# Refining a minibinder against a viral deaminase domain

The binder covers a surface formed by several helices and their adjoining loops, where hydrophobic side chains lie among lysines, arginines and other polar residues. This surface belongs to the target, a CMP/dCMP-type deaminase domain-containing protein from a viral metagenome. The starting design, a 72-residue minibinder, meets it mainly through helices 3 and 4.

Target sequence: MAQTQQPPQPHHSNKVARLAGFAADESRLSIQQFKHGAILCKSGKKICAGHNIDTRTSYRRNICCSIHAEMGTVTKFLNSYIKIHATRNSNKIKRKLNKFSICVVRSIIINGQICYANSTPCGDCIRKLQTVGLKNIMYSDENGNIVTEKIATFNTISSFVTGSMKKQKFIENMRFKSLI

Starting design: MEAIRIFREAVKNIDKFSDEESYELMKAIAKIAKDKSVSKKDRAELYQLIAKIAEKRSSSRIWDLLLEIIFN

Modelled complex:
Amino acid sequence: MAQTQQPPQPHHSNKVARLAGFAADESRLSIQQFKHGAILCKSGKKICAGHNIDTRTSYRRNICCSIHAEMGTVTKFLNSYIKIHATRNSNKIKRKLNKFSICVVRSIIINGQICYANSTPCGDCIRKLQTVGLKNIMYSDENGNIVTEKIATFNTISSFVTGSMKKQKFIENMRFKSLI
Amino acid sequence: MEAIRIFREAVKNIDKFSDEESYELMKAIAKIAKDKSVSKKDRAELYQLIAKIAEKRSSSRIWDLLLEIIFN
């Protein structure tokens, strides 16, 4: 019987491990090549879930920005909140979101098992989550471990605007100029 | 009132819109939602329509506009 060579998993808190599992299950619903799942939570309890979905793009040559699982999930919460409370009170919404955290993972299948893969958020996504005012982010690192960091002080090289955003804007400008 | 019916229909067909058209639709809805003559119920529906657009036509630019509208 062949066994995979995996080191013993570090002892994670039960809440974080459970949230990561929910996020991984959610990621399997994505039809994208890279499958990301996110769980918006408060004090370890799931509020809502989401995954990356197809983008609509006008250019065949370029990959447009896809929905990040994180922002898709936040958007889902905002839609639900406004529907339930029949209001867009920005101060109340912001105060509620300040108590929330988000768990985002990428999952892959290895030998029939769901495994974590790198889901370190890009700088564009972190900037948006900082605007939302979420408390913590839990994500899967390059080694498949779940890392917890404060969103407010998240500092990464990928905090720059993504190359796909710059590319999309450049192509739109070139399209107009070329046709003239 | 009539504007809301038009916006509902547009959002119902949002899959047929480009990202530019979706962005402009969000701005148009937000302009009406900020009008003080709009009832609280209608204003909430207009913001919900904006969130529905961002849910279906999601991109970095669309999310930036969503956050600007919701929190400002």

Nothing here has been measured: all structures and effects on binding are computed predictions. Each trial mutates the best design so far, and its mutations carry forward only if they improve on it.

## Trial 1: D19E, A44G and R57E

The binder's Asp19, in helix 2, grazes target Arg56, and its Ala44, in helix 3, rests on target Ala86. Its loop residue Arg57 lies against the like-charged Arg56. According to the model, these mutations probably impair recognition of the target.

Glu57 forms a salt bridge with target Arg56, while Glu19 only brushes target Thr57 and Gly44 skims target Ile82 and Ala86. Glycine may cost more in packing and helix stability than the bridge repays, but the effects cannot be separated.

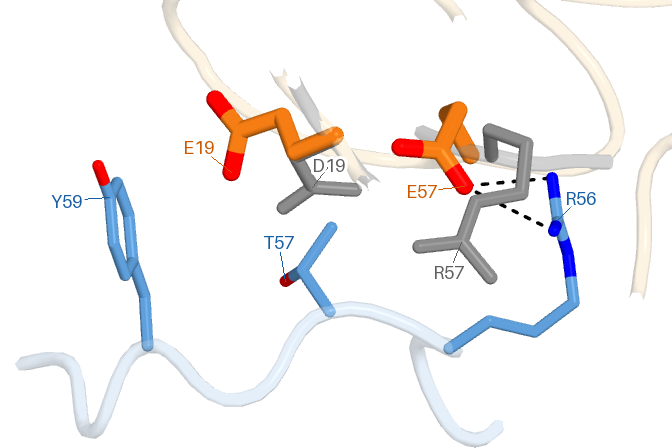
R57E and D19E, with old side chains in gray, new ones in orange, and target Arg56, Thr57 and Tyr59 in blue. Here and below, any dashes link polar atoms that lie close in one sampled model; a bond that most other predictions lack is treated as absent in the text.

## Trial 2: I69D

Ile69, in binder helix 4, makes only glancing contact with target Arg88. When I69D is evaluated for its effect on binding, the prediction is strongly unfavorable.

The variant cannot be placed reliably on the target. So slight a contact does not explain this; isoleucine may instead support the binder's own fold, which a charged, poor helix former could disturb.

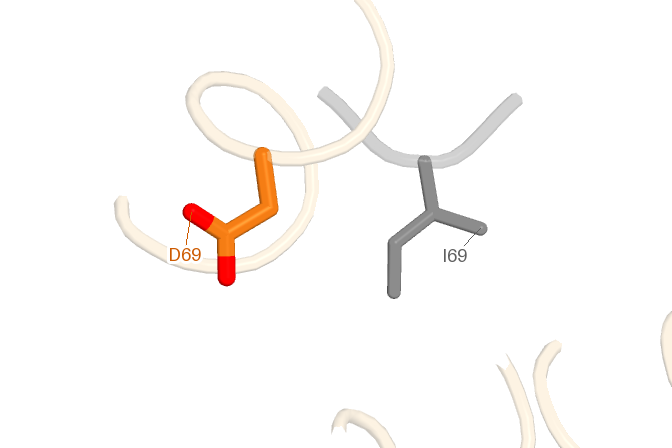
I69D laid onto the earlier pose, with no target residue near enough to draw.

## Trial 3: D64E

Asp64, in binder helix 4, forms a salt bridge with target Lys128. If we introduce D64E, we can expect looser binding.

Glu64 keeps the bridge and leans on Lys128, but it also comes close to target Asp124. The extra methylene probably carries its negative charge into a repulsive position. Even a conservative mutation needs checking against neighboring charges.

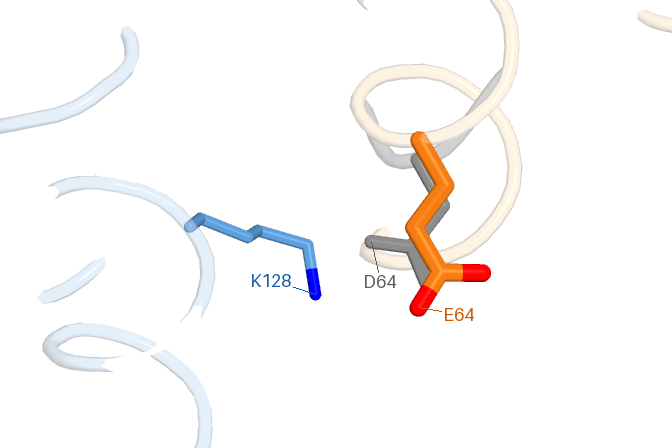
D64E beside target Lys128.

## Trial 4: E55L, S58F and F71I

In the binder, Glu55 of helix 3 hydrogen-bonds to target Asn79, loop residue Ser58 grazes target Thr55, and Phe71 of helix 4 sits against target Ile93, Lys94 and Leu97. Once these mutations are introduced, the predicted interaction weakens sharply.

No dependable complex emerges. A bulky ring in the loop or a β-branched residue at 71 could spoil the fit, but neither is tested alone.

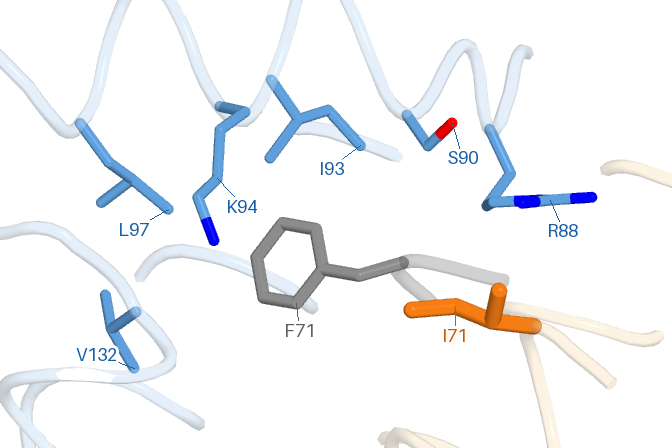
F71I laid onto the earlier pose, near target Ile93, Lys94 and Leu97.

## Trial 5: Q48G

Gln48, in binder helix 3, lies against target Lys83. In the calculations, Q48G appears to be neutral for binding, so glutamine stays.

Gly48 gives up that contact and only brushes target Asn79. The packing against Lys83 therefore seems to contribute little.

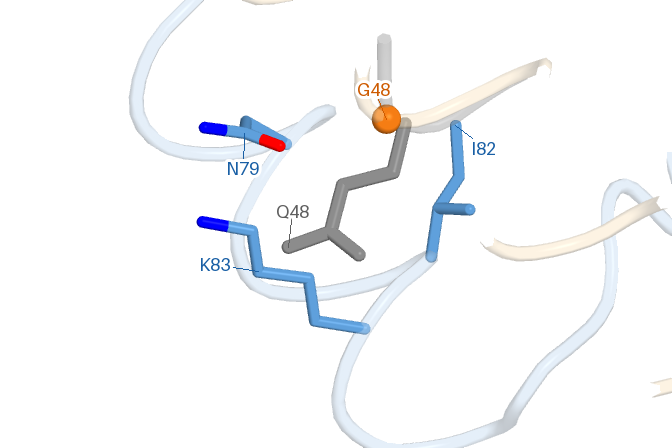
Q48G with target Asn79, Ile82 and Lys83.

## Trial 6: E55L

Here binder Glu55, the hydrogen-bond partner of target Asn79, changes alone. For this binder, E55L is predicted to help binding, and the variant becomes the best design so far.

Leu55 settles against target Gly72, Thr75 and Lys76. Glycine leaves room on the helix surface, and its neighbors offer a methyl group and an aliphatic stem, which probably suit leucine better than a carboxylate. This suggests that the loss in trial 4 involves the accompanying mutations.

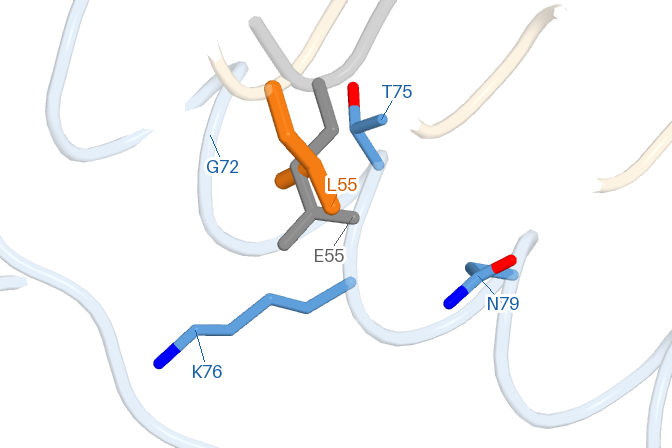
E55L with target Gly72, Thr75, Lys76 and Asn79.

## Trial 7: R57Y

The binder's loop residue Arg57 remains near the positive charge of target Arg56. According to the model, R57Y probably impairs recognition of the target.

Tyr57 rests against Arg56, while binder Asp64 loses a salt bridge it has been making with target Arg127. Removing a like-charge pair is evidently no guarantee of improvement, and the local contacts leave the decline unexplained.

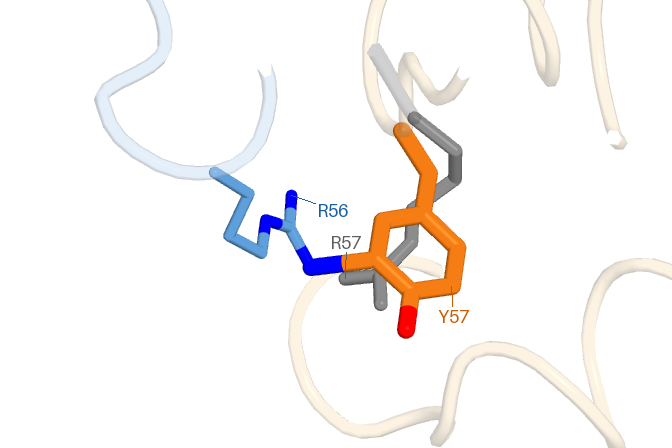
R57Y beside target Arg56.

## Trial 8: F71L

Phe71, at the end of binder helix 4, contacts target Ile93, Lys94 and Leu97. Evaluated for binding, F71L receives a favorable prediction and joins E55L in the best design so far.

Leu71 stays against Ile93 and Leu97 and makes a backbone hydrogen bond to Lys94, while binder Ile70 gains contact with target Ile82. The smaller hydrophobic side chain may let the helix end seat better. The bridge from binder Asp64 to target Arg127 disappears here too, so it seems dispensable.

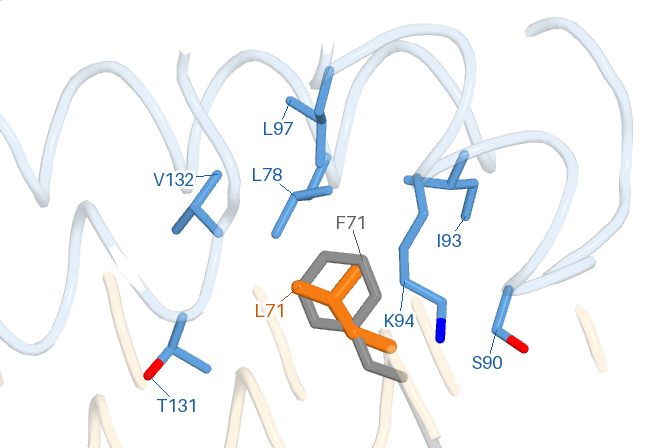
F71L among target Leu78, Ile93, Lys94, Leu97 and Val132.

## Trial 9: A54P, L55V and L71E

In binder helix 3, Ala54 skims target Thr75, and Leu55 covers target Gly72, Thr75 and Lys76. Binder Leu71 meets target Ile93, Lys94 and Leu97. If we introduce all three mutations, we can expect much looser binding.

The model finds no trustworthy arrangement. Proline can break a helix, valine has less reach than leucine, and glutamate brings charge to a hydrophobic patch; any of these could contribute.

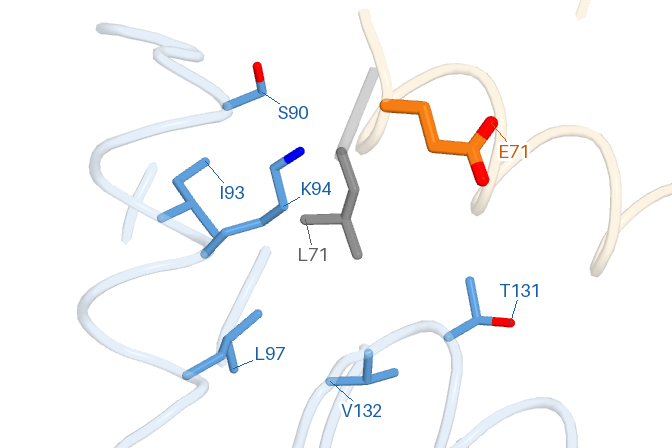
L71E laid onto the earlier pose, near target Ile93, Lys94 and Leu97.

## Trial 10: R57K, R61E and W63Y

Binder Arg57 now only grazes target Arg56 and Ser58. In binder helix 4, Arg61 has no lasting target contact, while Trp63 nestles among target Ile67, His68, Met71 and Lys128. In the calculations, this set appears to boost binding, and all three mutations carry forward.

Tyr63 keeps the same partners, Glu61 reaches target Arg60, and Lys57 has no consistent partner. Binder Glu20, Leu55 and Leu66 gain contacts with target Tyr59, Asn79 and Leu78, respectively, while binder Gln48 and Ile70 lose target Ile82. A smaller ring may let the helices settle differently, though no single mutation can take the credit.

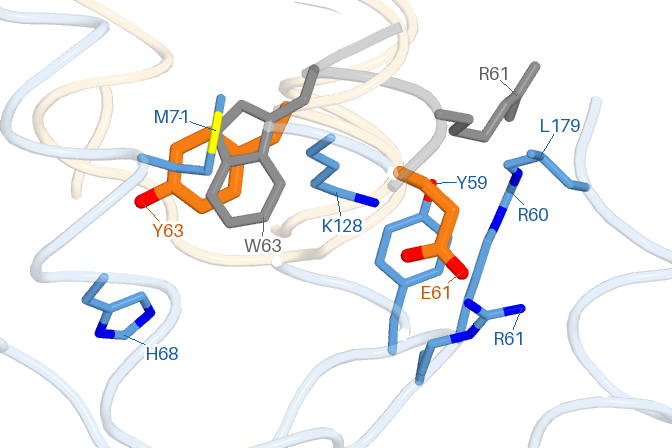
W63Y and R61E with target Tyr59, Arg60, His68, Met71 and Lys128.

## Trial 11: Y63V

Binder Tyr63 occupies the site lined by target Ile67, His68, Met71 and Lys128. Once Y63V is introduced, the modelled interaction weakens greatly.

Val63 retains only Met71 and Lys128, and the binder shifts. Its Glu20, Glu61 and Leu66 lose their recently gained contacts. New ones, including a salt bridge from binder Asp19 to target Arg56, do not compensate. Valine is probably too short for a site that either aromatic ring can span.

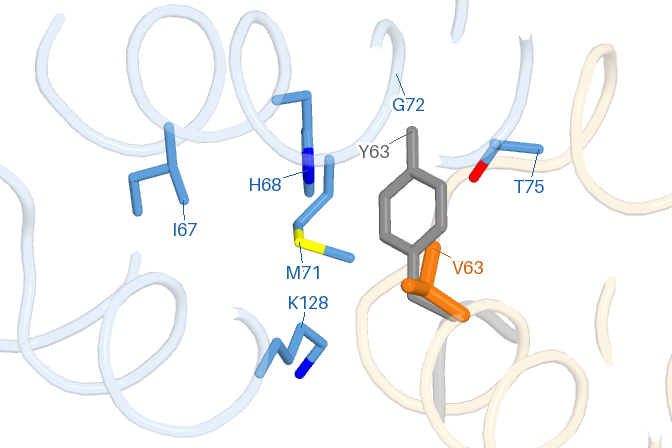
Y63V with target Ile67, His68, Met71 and Lys128.

## Trial 12: E20S, Y47L and L71E

Glu20, in binder helix 2, touches target Tyr59. Binder Tyr47, in helix 3, lies against target Ile82 and Arg88 and hydrogen-bonds to the latter, while binder Leu71 meets target Ile93, Lys94 and Leu97. For this binder, the combination is predicted to hinder binding severely.

No reliable pose results. L71E recurs from trial 9, which casts suspicion on a charge there, but losing the ring and hydroxyl of Tyr47 could matter as much.

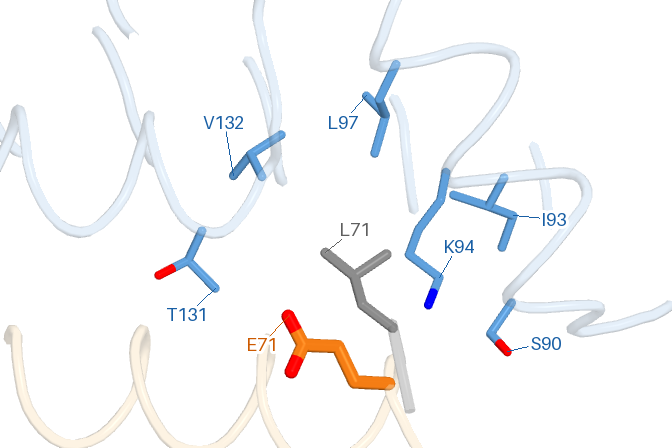
L71E overlaid on the earlier pose, with target Ile93, Lys94, Leu97 and Val132.

## Trial 13: S58W, S59Q and D64Y

In the binder's loop, Ser58 touches target His68 and makes a backbone hydrogen bond to it, while Ser59 brushes the target's Ser58. Binder Asp64 pairs with target Lys128. According to the model, these mutations probably impair recognition severely.

The variant's placement is too uncertain to read contacts from. Tryptophan may crowd the loop, and tyrosine cannot form the salt bridge, but their separate costs are unknown.

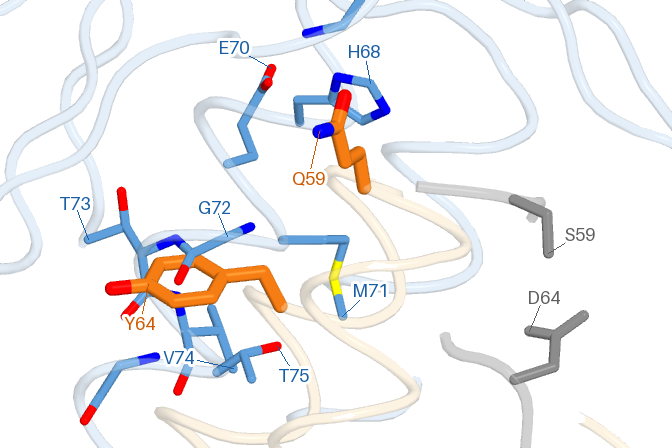
D64Y and S59Q laid onto the earlier pose, with target residues including Asp54, His68, Met71 and Thr75.

## Trial 14: A44I, Y47H and L71G

Binder Ala44 rests on target Ala86, binder Tyr47 on target Ile82 and Arg88, and binder Leu71 on target Ile93, Lys94 and Leu97. When the set is evaluated for binding, the prediction is strongly unfavorable.

The model cannot settle on a complex. Isoleucine may be too bulky at 44, while histidine and glycine remove hydrophobic surface, so crowding and lost packing are both plausible.

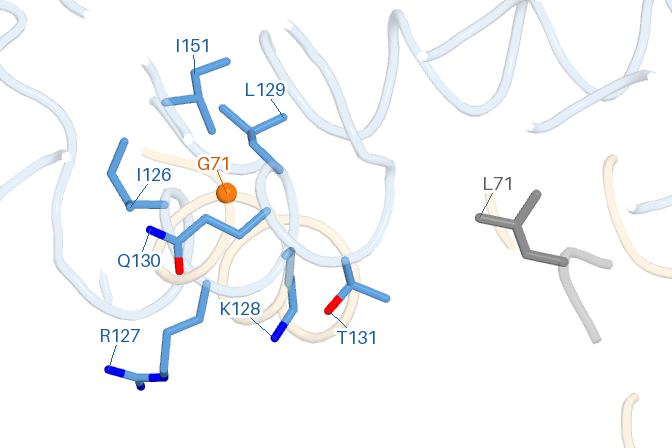
L71G laid onto the earlier pose, with target residues including Arg127, Lys128 and Thr131.

## Trial 15: E24F

Glu24, in binder helix 2, has no persistent contact with the target. In the calculations, E24F appears to be neutral for binding and is not kept.

Phe24 finds no partner either, which probably explains why the added ring brings nothing. Binder Glu20 and Glu61 let go of target Tyr59 and Arg60 at little apparent cost.

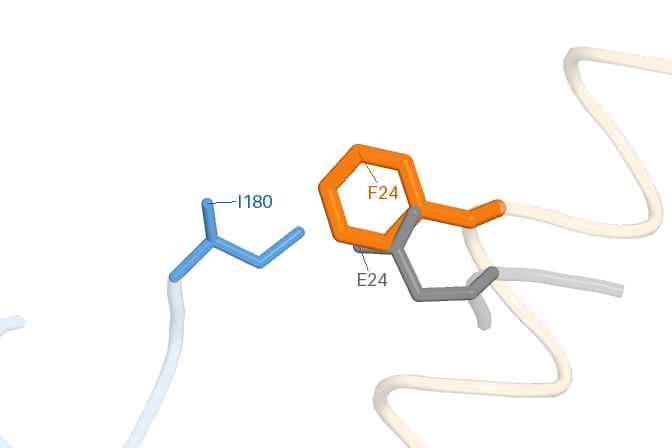
E24F with target Ile180.

## Trial 16: E61R

Binder Glu61 lies against target Arg60, and this mutation restores the original arginine. For this binder, E61R is predicted to be binding-neutral, so glutamate stays.

Arg61 makes no stable target contact, and binder Glu20 loses target Tyr59. Tolerance of this charge reversal suggests that the gain in trial 10 owes more to W63Y, R57K or both.

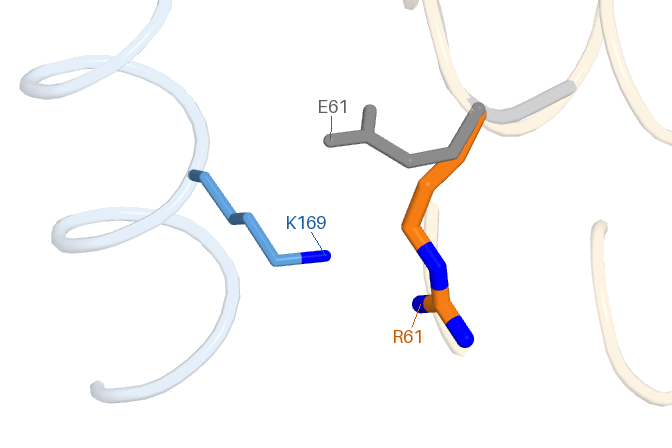
E61R with target Lys169, the old binder laid onto the new pose.

## The best design and what the target wants

The best design comes from trial 10 and carries E55L, R57K, R61E, W63Y and F71L. It is predicted to bind far better than the starting design, with a confidently modelled interface.

Final design: MEAIRIFREAVKNIDKFSDEESYELMKAIAKIAKDKSVSKKDRAELYQLIAKIALKKSSSEIYDLLLEIILN

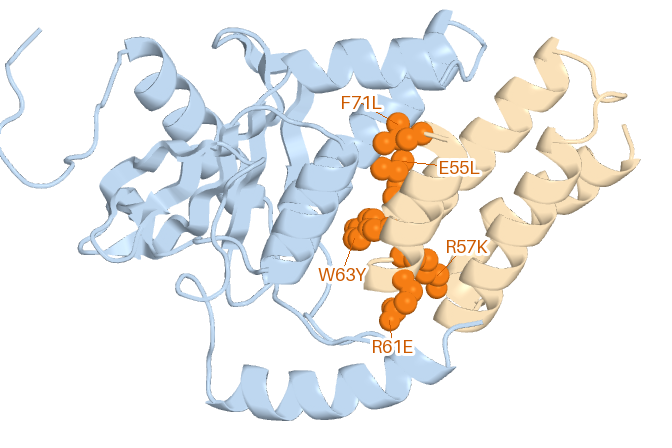
The final complex, with the target in pale blue, the binder in pale orange and side chains that differ from the start as orange spheres.

The predictions favor well-fitted hydrophobic side chains on binder helices 3 and 4. Leucine at 55, against target Thr75 and Lys76, and leucine at 71, against target Ile93 and Leu97, each help as single mutations. Position 63 favors an aromatic ring that reaches target Ile67 and His68, and position 64 favors aspartate over glutamate beside target Lys128.

The binder also retains Tyr47, Leu66, Leu67 and Ile70 for packing, and Ser58 and Ser60 for hydrogen bonds, though none is tested alone. Its positions 24, 48 and 61 tolerate the changes tried.

The predictions argue against valine at binder position 63, tyrosine at 57 and aspartate at 69. Less certainly, because the evidence comes from combined mutations, they also discourage charge or glycine at 71, bulky rings at 58, proline in helix 3 and replacing Ala44 or Tyr47.